Researcher: The target is a cytochrome c oxidase subunit from green plants: MVDLETAPADMRFPFTNQTRHCYARYLEHIRCIQEKGENAPECEKFARYYRSICPSEWIERWDDQRKHGTFPGPI

The starting antibody Fv is: VH: QVQLQQSGPDVVRPGVSVKISCKGSGYTFIDRKMHWVKQSHAKSLEWIGVISPRSGKAKYNQKFKGKAAITVDKSSSTAYLELARLTSEDSAIYYCASESYFFVIAYWGQGTSVTVSS VL: DIVLTQSPATLSVTPGDSVSLSCRASQTVNKHLHWYQQKSHESPRLLIKYASTLQSGIPSRFSGSGSGTDFTLSINSVETEDFGMYFCQQNYDDPDTFGAGTKLELK

Predicted structure:
């Protein structure tokens, strides 16, 4: 699961590029499925990207925020 | 194409437990939460609970706490519903159903009939 | 728990008729109201999500409207394959709940 070494909780510099990269890949997937449909094969690559670099706890938190309308991103 | 394949029907005596399996394919199992829904003879649908395959954390309808246990095995892409201390009121069809990426119950298994017979 | 009340319990129609099915929530569910079809001996199928958004692969004769507590599923020109049960479901507040359903049947 997520720990402090891989999470953006304290916002220390060693994790900043990883956080931006993870967040960008998460958003790419959501944008793709919104435009093309959630089962579109061309969107699966974006899901594989964020799955490989994002801690599970970040994904779960962001999913929960999207469901409740509190997600801090443009979607 | 999302597919959910459930284990076959069970006919059991009162007081025993059953465990229903639900194998997901055609999608990445950890990406979508798995729900369990009971459909009784009156055709009413009751939500039992949901599990995140990513974390293994489950949330239950209070009505089914102590009756139902939801688990997953990520390595086999399979979710399980265990029903304890069965009575005739537990006789129903039980569905697994996966969420869409938009948090809606969207894809349903074929259902598993459980019959509790004295 | 949020109670969803569907009416009518049964609709008897001829193919080609247009119909509306009602679902009323005991408290606001905002737009978190979804519609499912269940034909005889089949699993439910998602038709409409978030009150009005048609699920991919569902014919355009199906539509949904409403928000808050009062929701409608409409079928424009019923076809023979449309007969069966229709359920509404909310996931706004725990636990998720379903309506008792409306049976659409041949007159």
């Amino acid at each position: 699961m997520v720990d402090l070494e891989t999470a953006p909780a304290d916002m220390r510099f060693p994790f900043t590029n990883q956080t931006r990269h993870c967040y960008a890949r998460y958003l790419e997937h959501i944008r793709c499925i919104q435009e093309k449909g959630e089962n579109a094969p061309e969107c699966e690559k974006f899901a594989r990207y964020y799955r490989s670099i994002c801690p599970s706890e970040w994904i779960e938190r962001w999913d929960d925020q999207r469901k409740h309308g509190t997600f801090p991103g443009p979607i | 194409q999302v597919q959910l394949q459930q284990s076959g029907p069970d006919v059991v005596r009162p007081g025993v437990s059953v465990k229903i399996s639900c194998k997901g394919s055609g999608y990445t199992f950890i990406d979508r939460k798995m729900h369990w829904v009971k459909q009784s003879h009156a055709k009413s649908l009751e939500w039992i609970g949901v599990i995140s395959p990513r974390s293994g954390k489950a949330k239950y309808n209070q009505k089914f706490k102590g009756k139902a246990a939801i688990t997953v095995d990520k390595s086999s892409s399979t979710a399980y519903l265990e029903l304890a201390r069965l009575t005739s009121e537990d006789s129903a069809i039980y569905y697994c159903a996966s969420e869409s990426y938009f948090f809606v119950i969207a894809y349903w298994g074929q259902g598993t009939s459980v019959t509790v017979s004295s | 728990d949020i109670v969803l009340t569907q009416s009518p319990a049964t609709l008897s129609v001829t193919p080609g008729d247009s119909v509306s099915l009602s679902c009323r929530a005991s408290q606001t569910v905002n737009k978190h109201l979804h519609w499912y079809q269940q034909k005889s001996h089949e699993s439910p199928r998602l038709l409409i999500k978030y009150a009005s958004t048609l699920q991919s692969g569902i014919p355009s004769r199906f539509s949904g409207s409403g928000s808050g507590t009062d929701f409608t599923l409409s079928i424009n020109s019923v076809e023979t394959e449309d007969f069966g049960m229709y359920f509404c479901q909310q996931n706004y507040d725990d636990p998720d709940t379903f309506g008792a359903g409306t049976k659409l049947e041949l007159k």

Modeller: All structures and binding outcomes here come from computation rather than measurement.

Researcher: Numbering each chain sequentially, with H: for heavy, L: for light and no prefix for the target, what is the expected effect of H:Y101L with L:H32L?

Modeller: Expected to enhance binding. In CDR-H3, H:L101 gives up the tyrosine's contacts with H29 and R66, but lies against I33 and E38 and keeps the backbone hydrogen bond to E38. In CDR-L1, L:L32 rests against K67, which the histidine only grazed, and L:N91 gains a backbone hydrogen bond to K67. Leucine plausibly suits both I33 and the lysine's hydrocarbon stem. This mutant becomes the reference.

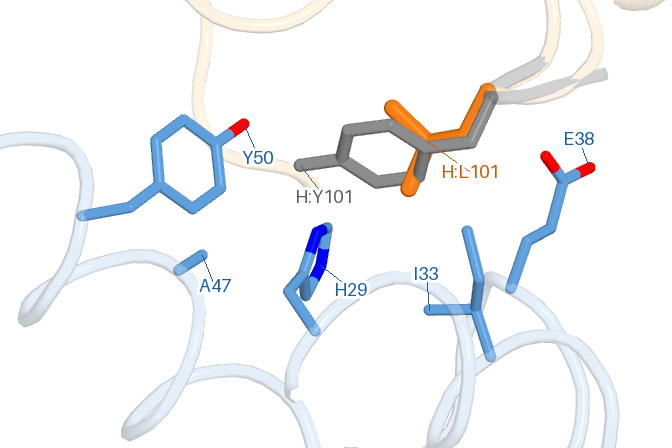
H:Y101L near H29, I33 and E38, with the old side chain gray, the new one orange and target residues blue. Throughout, dashed lines are the polar contacts of just the one model drawn; the text goes by what most predictions agree on, which may be fewer bonds.

Researcher: Rate H:D31E, H:S100H and H:L101Y together: helps, hurts or neutral?

Modeller: Predicted to hurt badly, with no reliable placement on the target. In the reference, H:D31 of CDR-H1 forms a salt bridge with R51, and H:S100 skims E38. The starting design accommodated H:Y101, so the longer acid or bulky histidine may be the trouble.

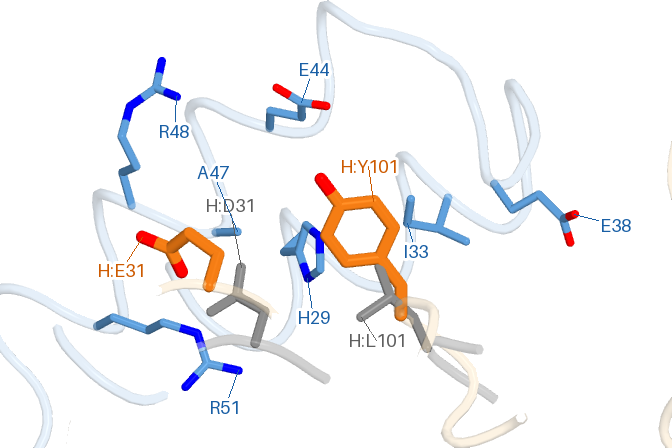
H:L101Y and H:D31E with H29, I33, E38 and R51.

Researcher: How would you classify H:I30N, H:F102L, H:Y107W and L:L32T?

Modeller: As strongly affinity-reducing in the prediction, which finds no convincing complex. The edits disturb H:I30 against R51, H:F102 against I33, Q34 and E38, and L:L32 against K67. H:Y107 hydrogen-bonds to E38 and N39, and tryptophan lacks its hydroxyl. Any of these could matter.

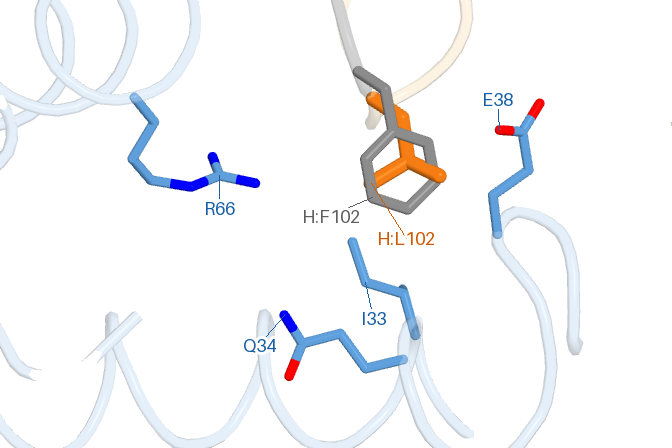
H:F102L beside I33, Q34 and E38.

Researcher: What should I expect from H:R54I, H:S100G, H:F102Y and L:L32S?

Modeller: Much weaker predicted binding, and an unresolved pose. Removing H:R54 from beside S56 in CDR-H2 might relieve repulsion from R51. But tyrosine brings a hydroxyl toward I33, serine offers K67 little nonpolar surface, and glycine may loosen CDR-H3.

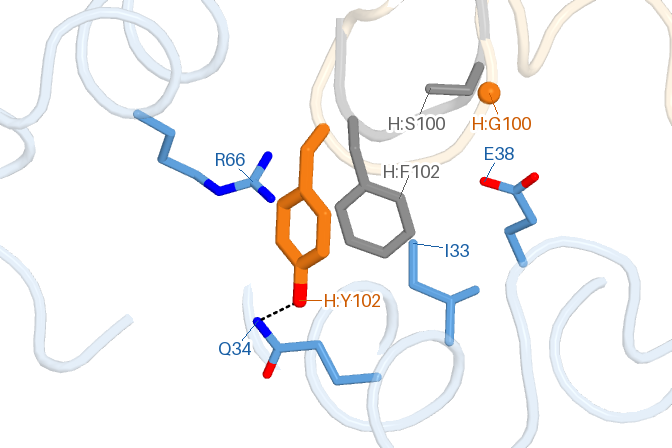
H:F102Y and H:S100G near I33, Q34 and E38.

Researcher: Do H:S100T, H:F102N, H:F103Y and H:Y107D help or hurt?

Modeller: They are predicted to hurt severely, leaving the docking uncertain. Asparagine cannot cover I33 as phenylalanine does, and aspartate puts negative charge where H:Y107 met the acidic E38. The ring of H:F103, which lies along D63, R66 and K67, is also altered, so the blame cannot be divided.

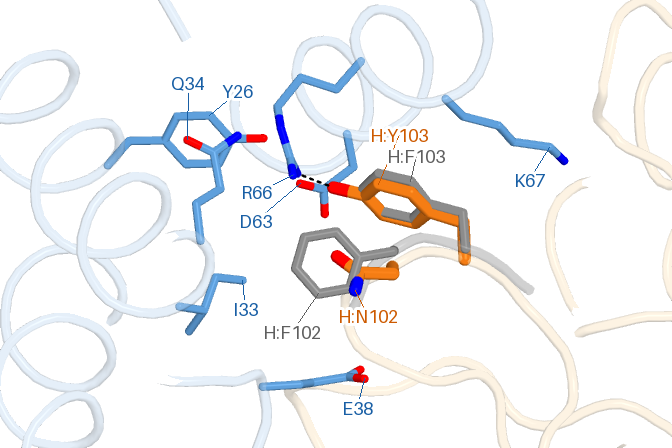
H:F103Y and H:F102N with I33, Q34, D63, R66 and K67.

Researcher: Which class fits H:T28A, H:F102R, H:F103Y and L:Y50L?

Modeller: Sharply affinity-reducing, as modelled, and no trustworthy arrangement emerges. Alanine cannot make the hydrogen bond from H:T28 to E44, and arginine brings charge to the nonpolar I33 contact. L:Y50 in CDR-L2 only brushed K67, so it has less to lose.

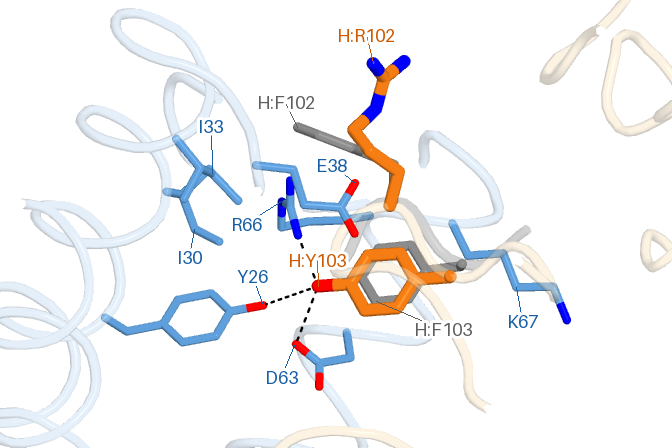
H:F103Y and H:F102R near I33, E38, D63, R66 and K67.

Researcher: What is the likely effect of H:I30T, H:K33N, L:N30Y and L:L32D?

Modeller: Expected to diminish binding greatly, with no dependable pose. Aspartate might seem a good partner for K67, but it sacrifices the leucine's nonpolar contact. H:I30 touched R51, while H:K33 and L:N30 had no consistent partner on the target, so any effect of theirs may be indirect.

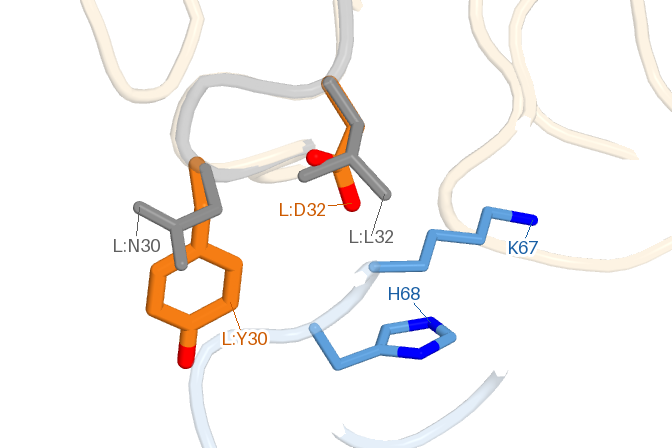
L:L32D and L:N30Y near K67 and H68, with the mutant overlaid on the reference pose.

Researcher: How do you rate H:V104P, L:L32W, L:N91D and L:D96Y?

Modeller: Predicted to help. L:W32 hydrogen-bonds to the K67 backbone and reaches H68. In CDR-L3, L:Y96 hydrogen-bonds to K67 where the aspartate had no stable contact, although L:D91 holds that lysine more loosely than the asparagine did. H:R54 gains salt bridges to E60 and D63. Like the valine, H:P104 stays off the target, but it may stiffen the loop. No edit can be credited alone, and all carry into the new reference.

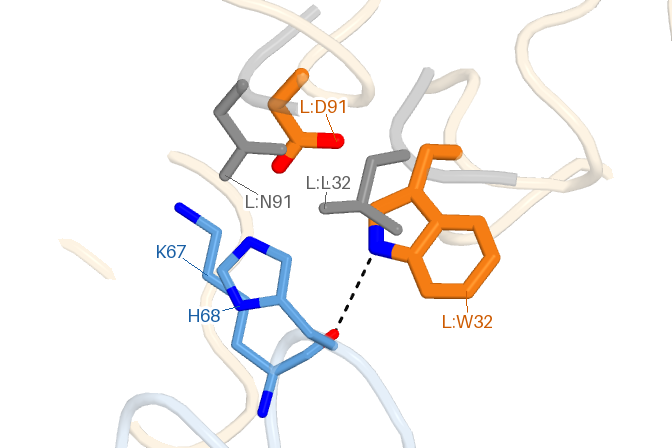
L:L32W and L:N91D beside K67 and H68.

Researcher: How would you class H:T28H, H:D31E, H:F102H and L:D91S?

Modeller: Predicted to be heavily affinity-reducing, with the binding geometry undetermined. H:T28 and H:D31 both met R51, and both get larger. Histidine keeps a ring at H:102, but a smaller, polar one that probably suits I33 less well.

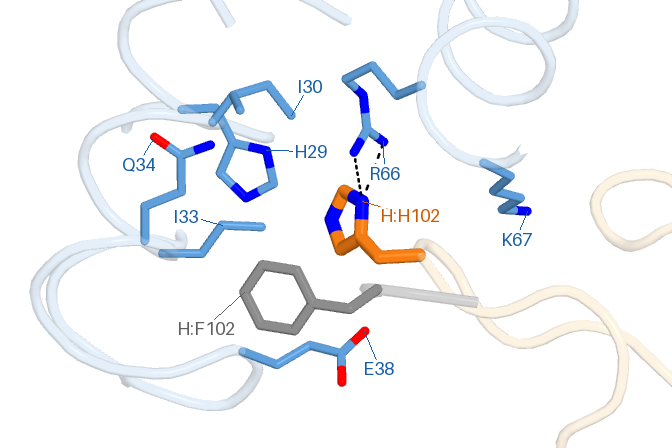
H:F102H with I33, Q34 and E38.

Researcher: What do you expect of H:S52K, H:L101N and H:F103R?

Modeller: A large drop in predicted binding, and no credible complex. Lysine replaces a serine that hydrogen-bonded to E60. Asparagine removes nonpolar surface from I33, and arginine may be repelled by R66 and K67 despite the nearby D63.

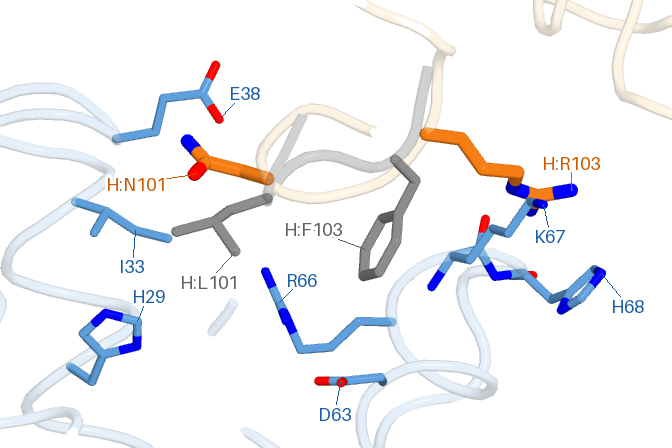
H:L101N and H:F103R near I33, E38, D63, R66 and K67, with the mutant superimposed on the reference pose.

Researcher: Rate H:I30V with H:D31E.

Modeller: Predicted to hurt. The shorter valine hardly reaches R51, which isoleucine lay against. Glutamate keeps the salt bridge to R51, so preserving that charge pair is not enough. The lost contact or the acid's extra length could be responsible.

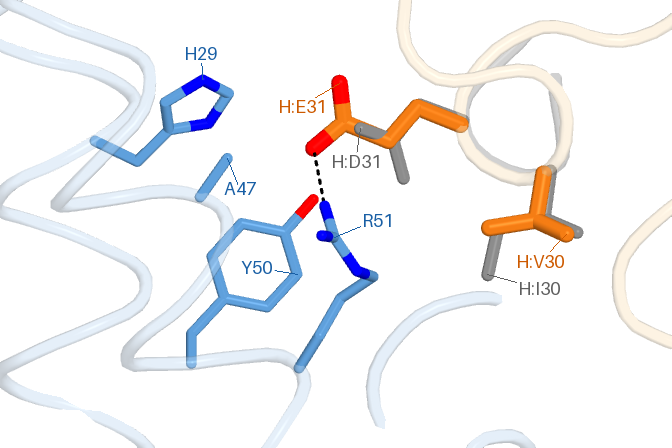
H:D31E and H:I30V near A47, Y50 and R51.

Researcher: Classify H:R54K, H:F102W, H:F103M and L:Y96R.

Modeller: Strongly affinity-reducing in the model, and the antibody sits differently. H:W102 spreads across H29, I33, C43, E44 and A47, but H:M103 abandons D63, R66 and K67. H:K54 trades the arginine's salt bridges for a hydrogen bond to the R51 backbone, and L:R96 loses K67, perhaps through repulsion. The broader tryptophan contact apparently cannot compensate.

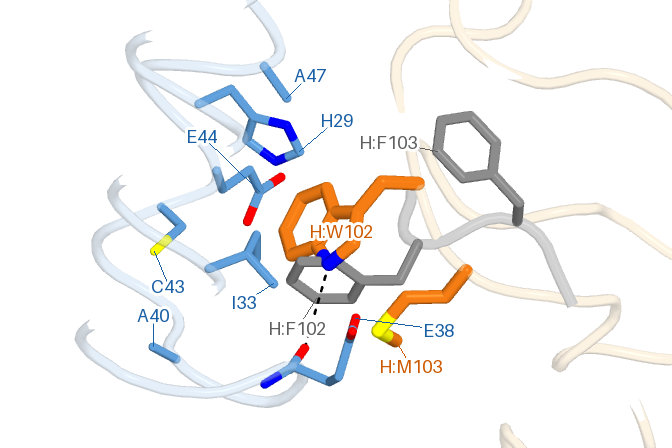
H:F102W and H:F103M with H29, I33, E38, E44 and A47, with the reference binder overlaid on the new pose.

Researcher: What effect do you expect from H:R32T, H:R54F, H:F102L and L:Q55R?

Modeller: Binding is expected to fall steeply, and the placement is unreliable. Threonine removes the salt bridge from H:R32 to E38, along with the arginine's reach to N39. Phenylalanine cannot pair with E60 or D63, and H:102 loses its ring. L:R55 adds positive charge near E38, with no sign of a rescue.

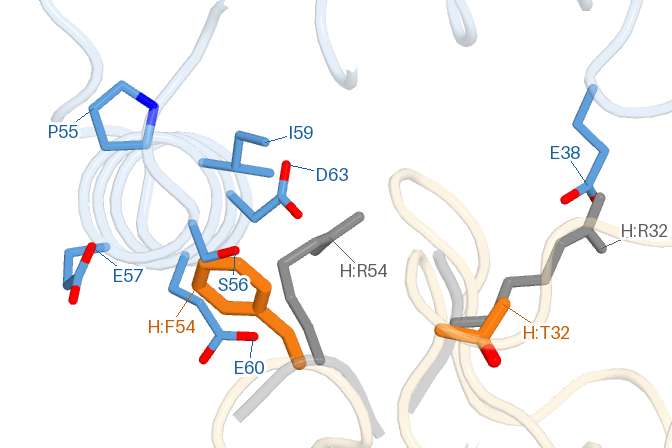
H:R54F and H:R32T near E38, I59, E60 and D63, with the mutant placed on the reference pose.

Researcher: Do H:T28D, H:D31L and H:L101H help or hurt?

Modeller: Predicted to hurt considerably. The R51 salt bridge moves to H:D28, which loses the threonine's hydrogen bond to E44, while H:L31 settles against A47 and Y50. H:H101 keeps the leucine's contacts and adds H29, but H:R54 lets go of I59 and E60. These exchanges do not clearly explain so large a drop.

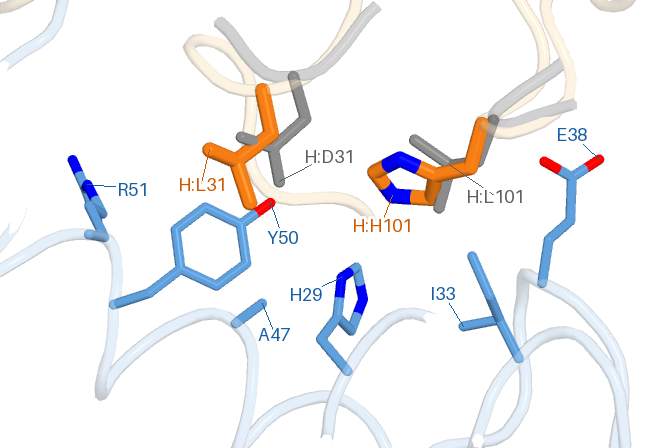
H:L101H and H:D31L with H29, I33, A47, Y50 and R51.

Researcher: Where do H:D31I, H:F102Q, H:F103W and L:D91E fall?

Modeller: They are predicted to reduce affinity greatly, and the pose changes. H:W103 adds a hydrogen bond to D63, and L:E91 forms a salt bridge with K67. However, H:I31 touches R48 and R51 without a charge to pair, and H:Q102 loses Q34. Those losses may outweigh the gains.

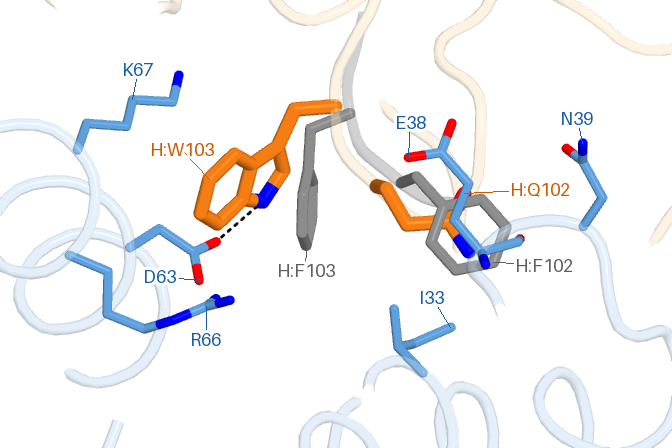
H:F102Q and H:F103W near I33, E38, D63, R66 and K67, with the reference binder superimposed on the new pose.

Researcher: What is the expected effect of H:I30T, L:W32L and L:D93S?

Modeller: Expected to enhance binding, making this the new reference. L:L32 loses the tryptophan's hydrogen bond but lies against both K67 and H68. L:D91 closes on K67 and gains a backbone hydrogen bond, perhaps because leucine leaves more room, and H:R32 adds a hydrogen bond to the E38 backbone. Meanwhile H:T30 leaves R51, H:T28 loses E44 and R51, and H:S52 loses E60. Neither residue at L:93 steadily touches the target. A better grip on K67 and E38 may offset the losses.

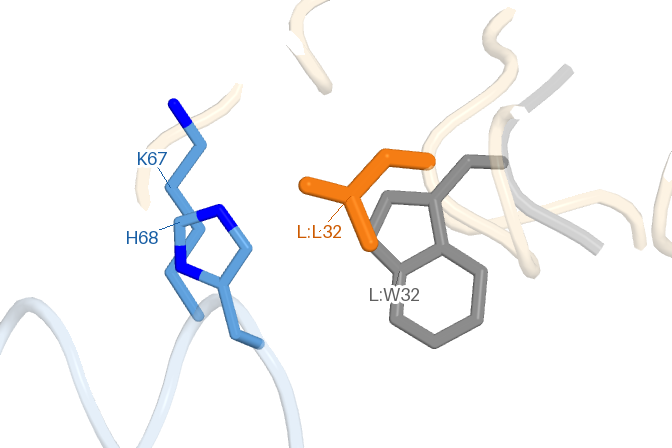
L:W32L beside K67 and H68.

Researcher: Which design is best overall?

Modeller: That one, with a confidently modelled interface and far better predicted binding than the start. It carries H:I30T, H:Y101L, H:V104P, L:H32L, L:N91D, L:D93S and L:D96Y.

Its sequence is: VH: QVQLQQSGPDVVRPGVSVKISCKGSGYTFTDRKMHWVKQSHAKSLEWIGVISPRSGKAKYNQKFKGKAAITVDKSSSTAYLELARLTSEDSAIYYCASESLFFPIAYWGQGTSVTVSS VL: DIVLTQSPATLSVTPGDSVSLSCRASQTVNKLLHWYQQKSHESPRLLIKYASTLQSGIPSRFSGSGSGTDFTLSINSVETEDFGMYFCQQDYSDPYTFGAGTKLELK

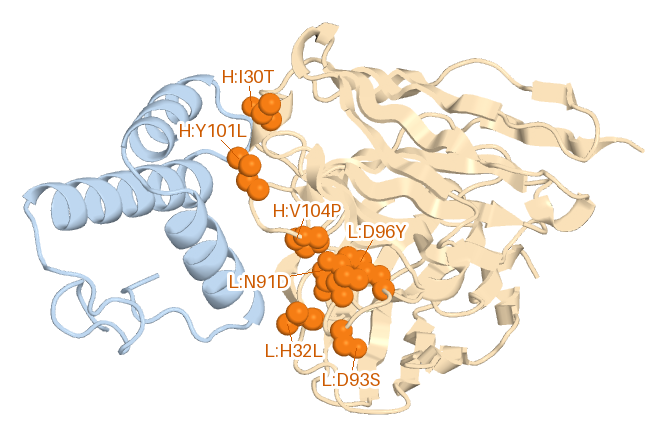
The whole final complex, with the target pale blue, the binder pale orange and side chains that differ from the start as orange spheres.

Researcher: What does this target want from a binder?

Modeller: The predictions favor a nonpolar CDR-H3 tip, with H:L101 and H:F102 against I33 and E38, and H:F103 along D63, R66 and K67. Around it they favor matched polar partners: H:R32 and H:Y107 for E38 and N39, and the short acid H:D31 for R51. Every improvement involves the light chain near K67, ending with leucine at L:32 against K67 and H68, aspartate at L:91 for a salt bridge, and tyrosine at L:96 for a hydrogen bond. The contacts of H:T28, H:I30 and H:S52 appear dispensable.

The predictions argue against replacing H:D31, H:F102 or H:F103, even conservatively, and against small polar residues at L:32. Every such mutant fares worse, though each carries other edits too, so these lessons remain inferences.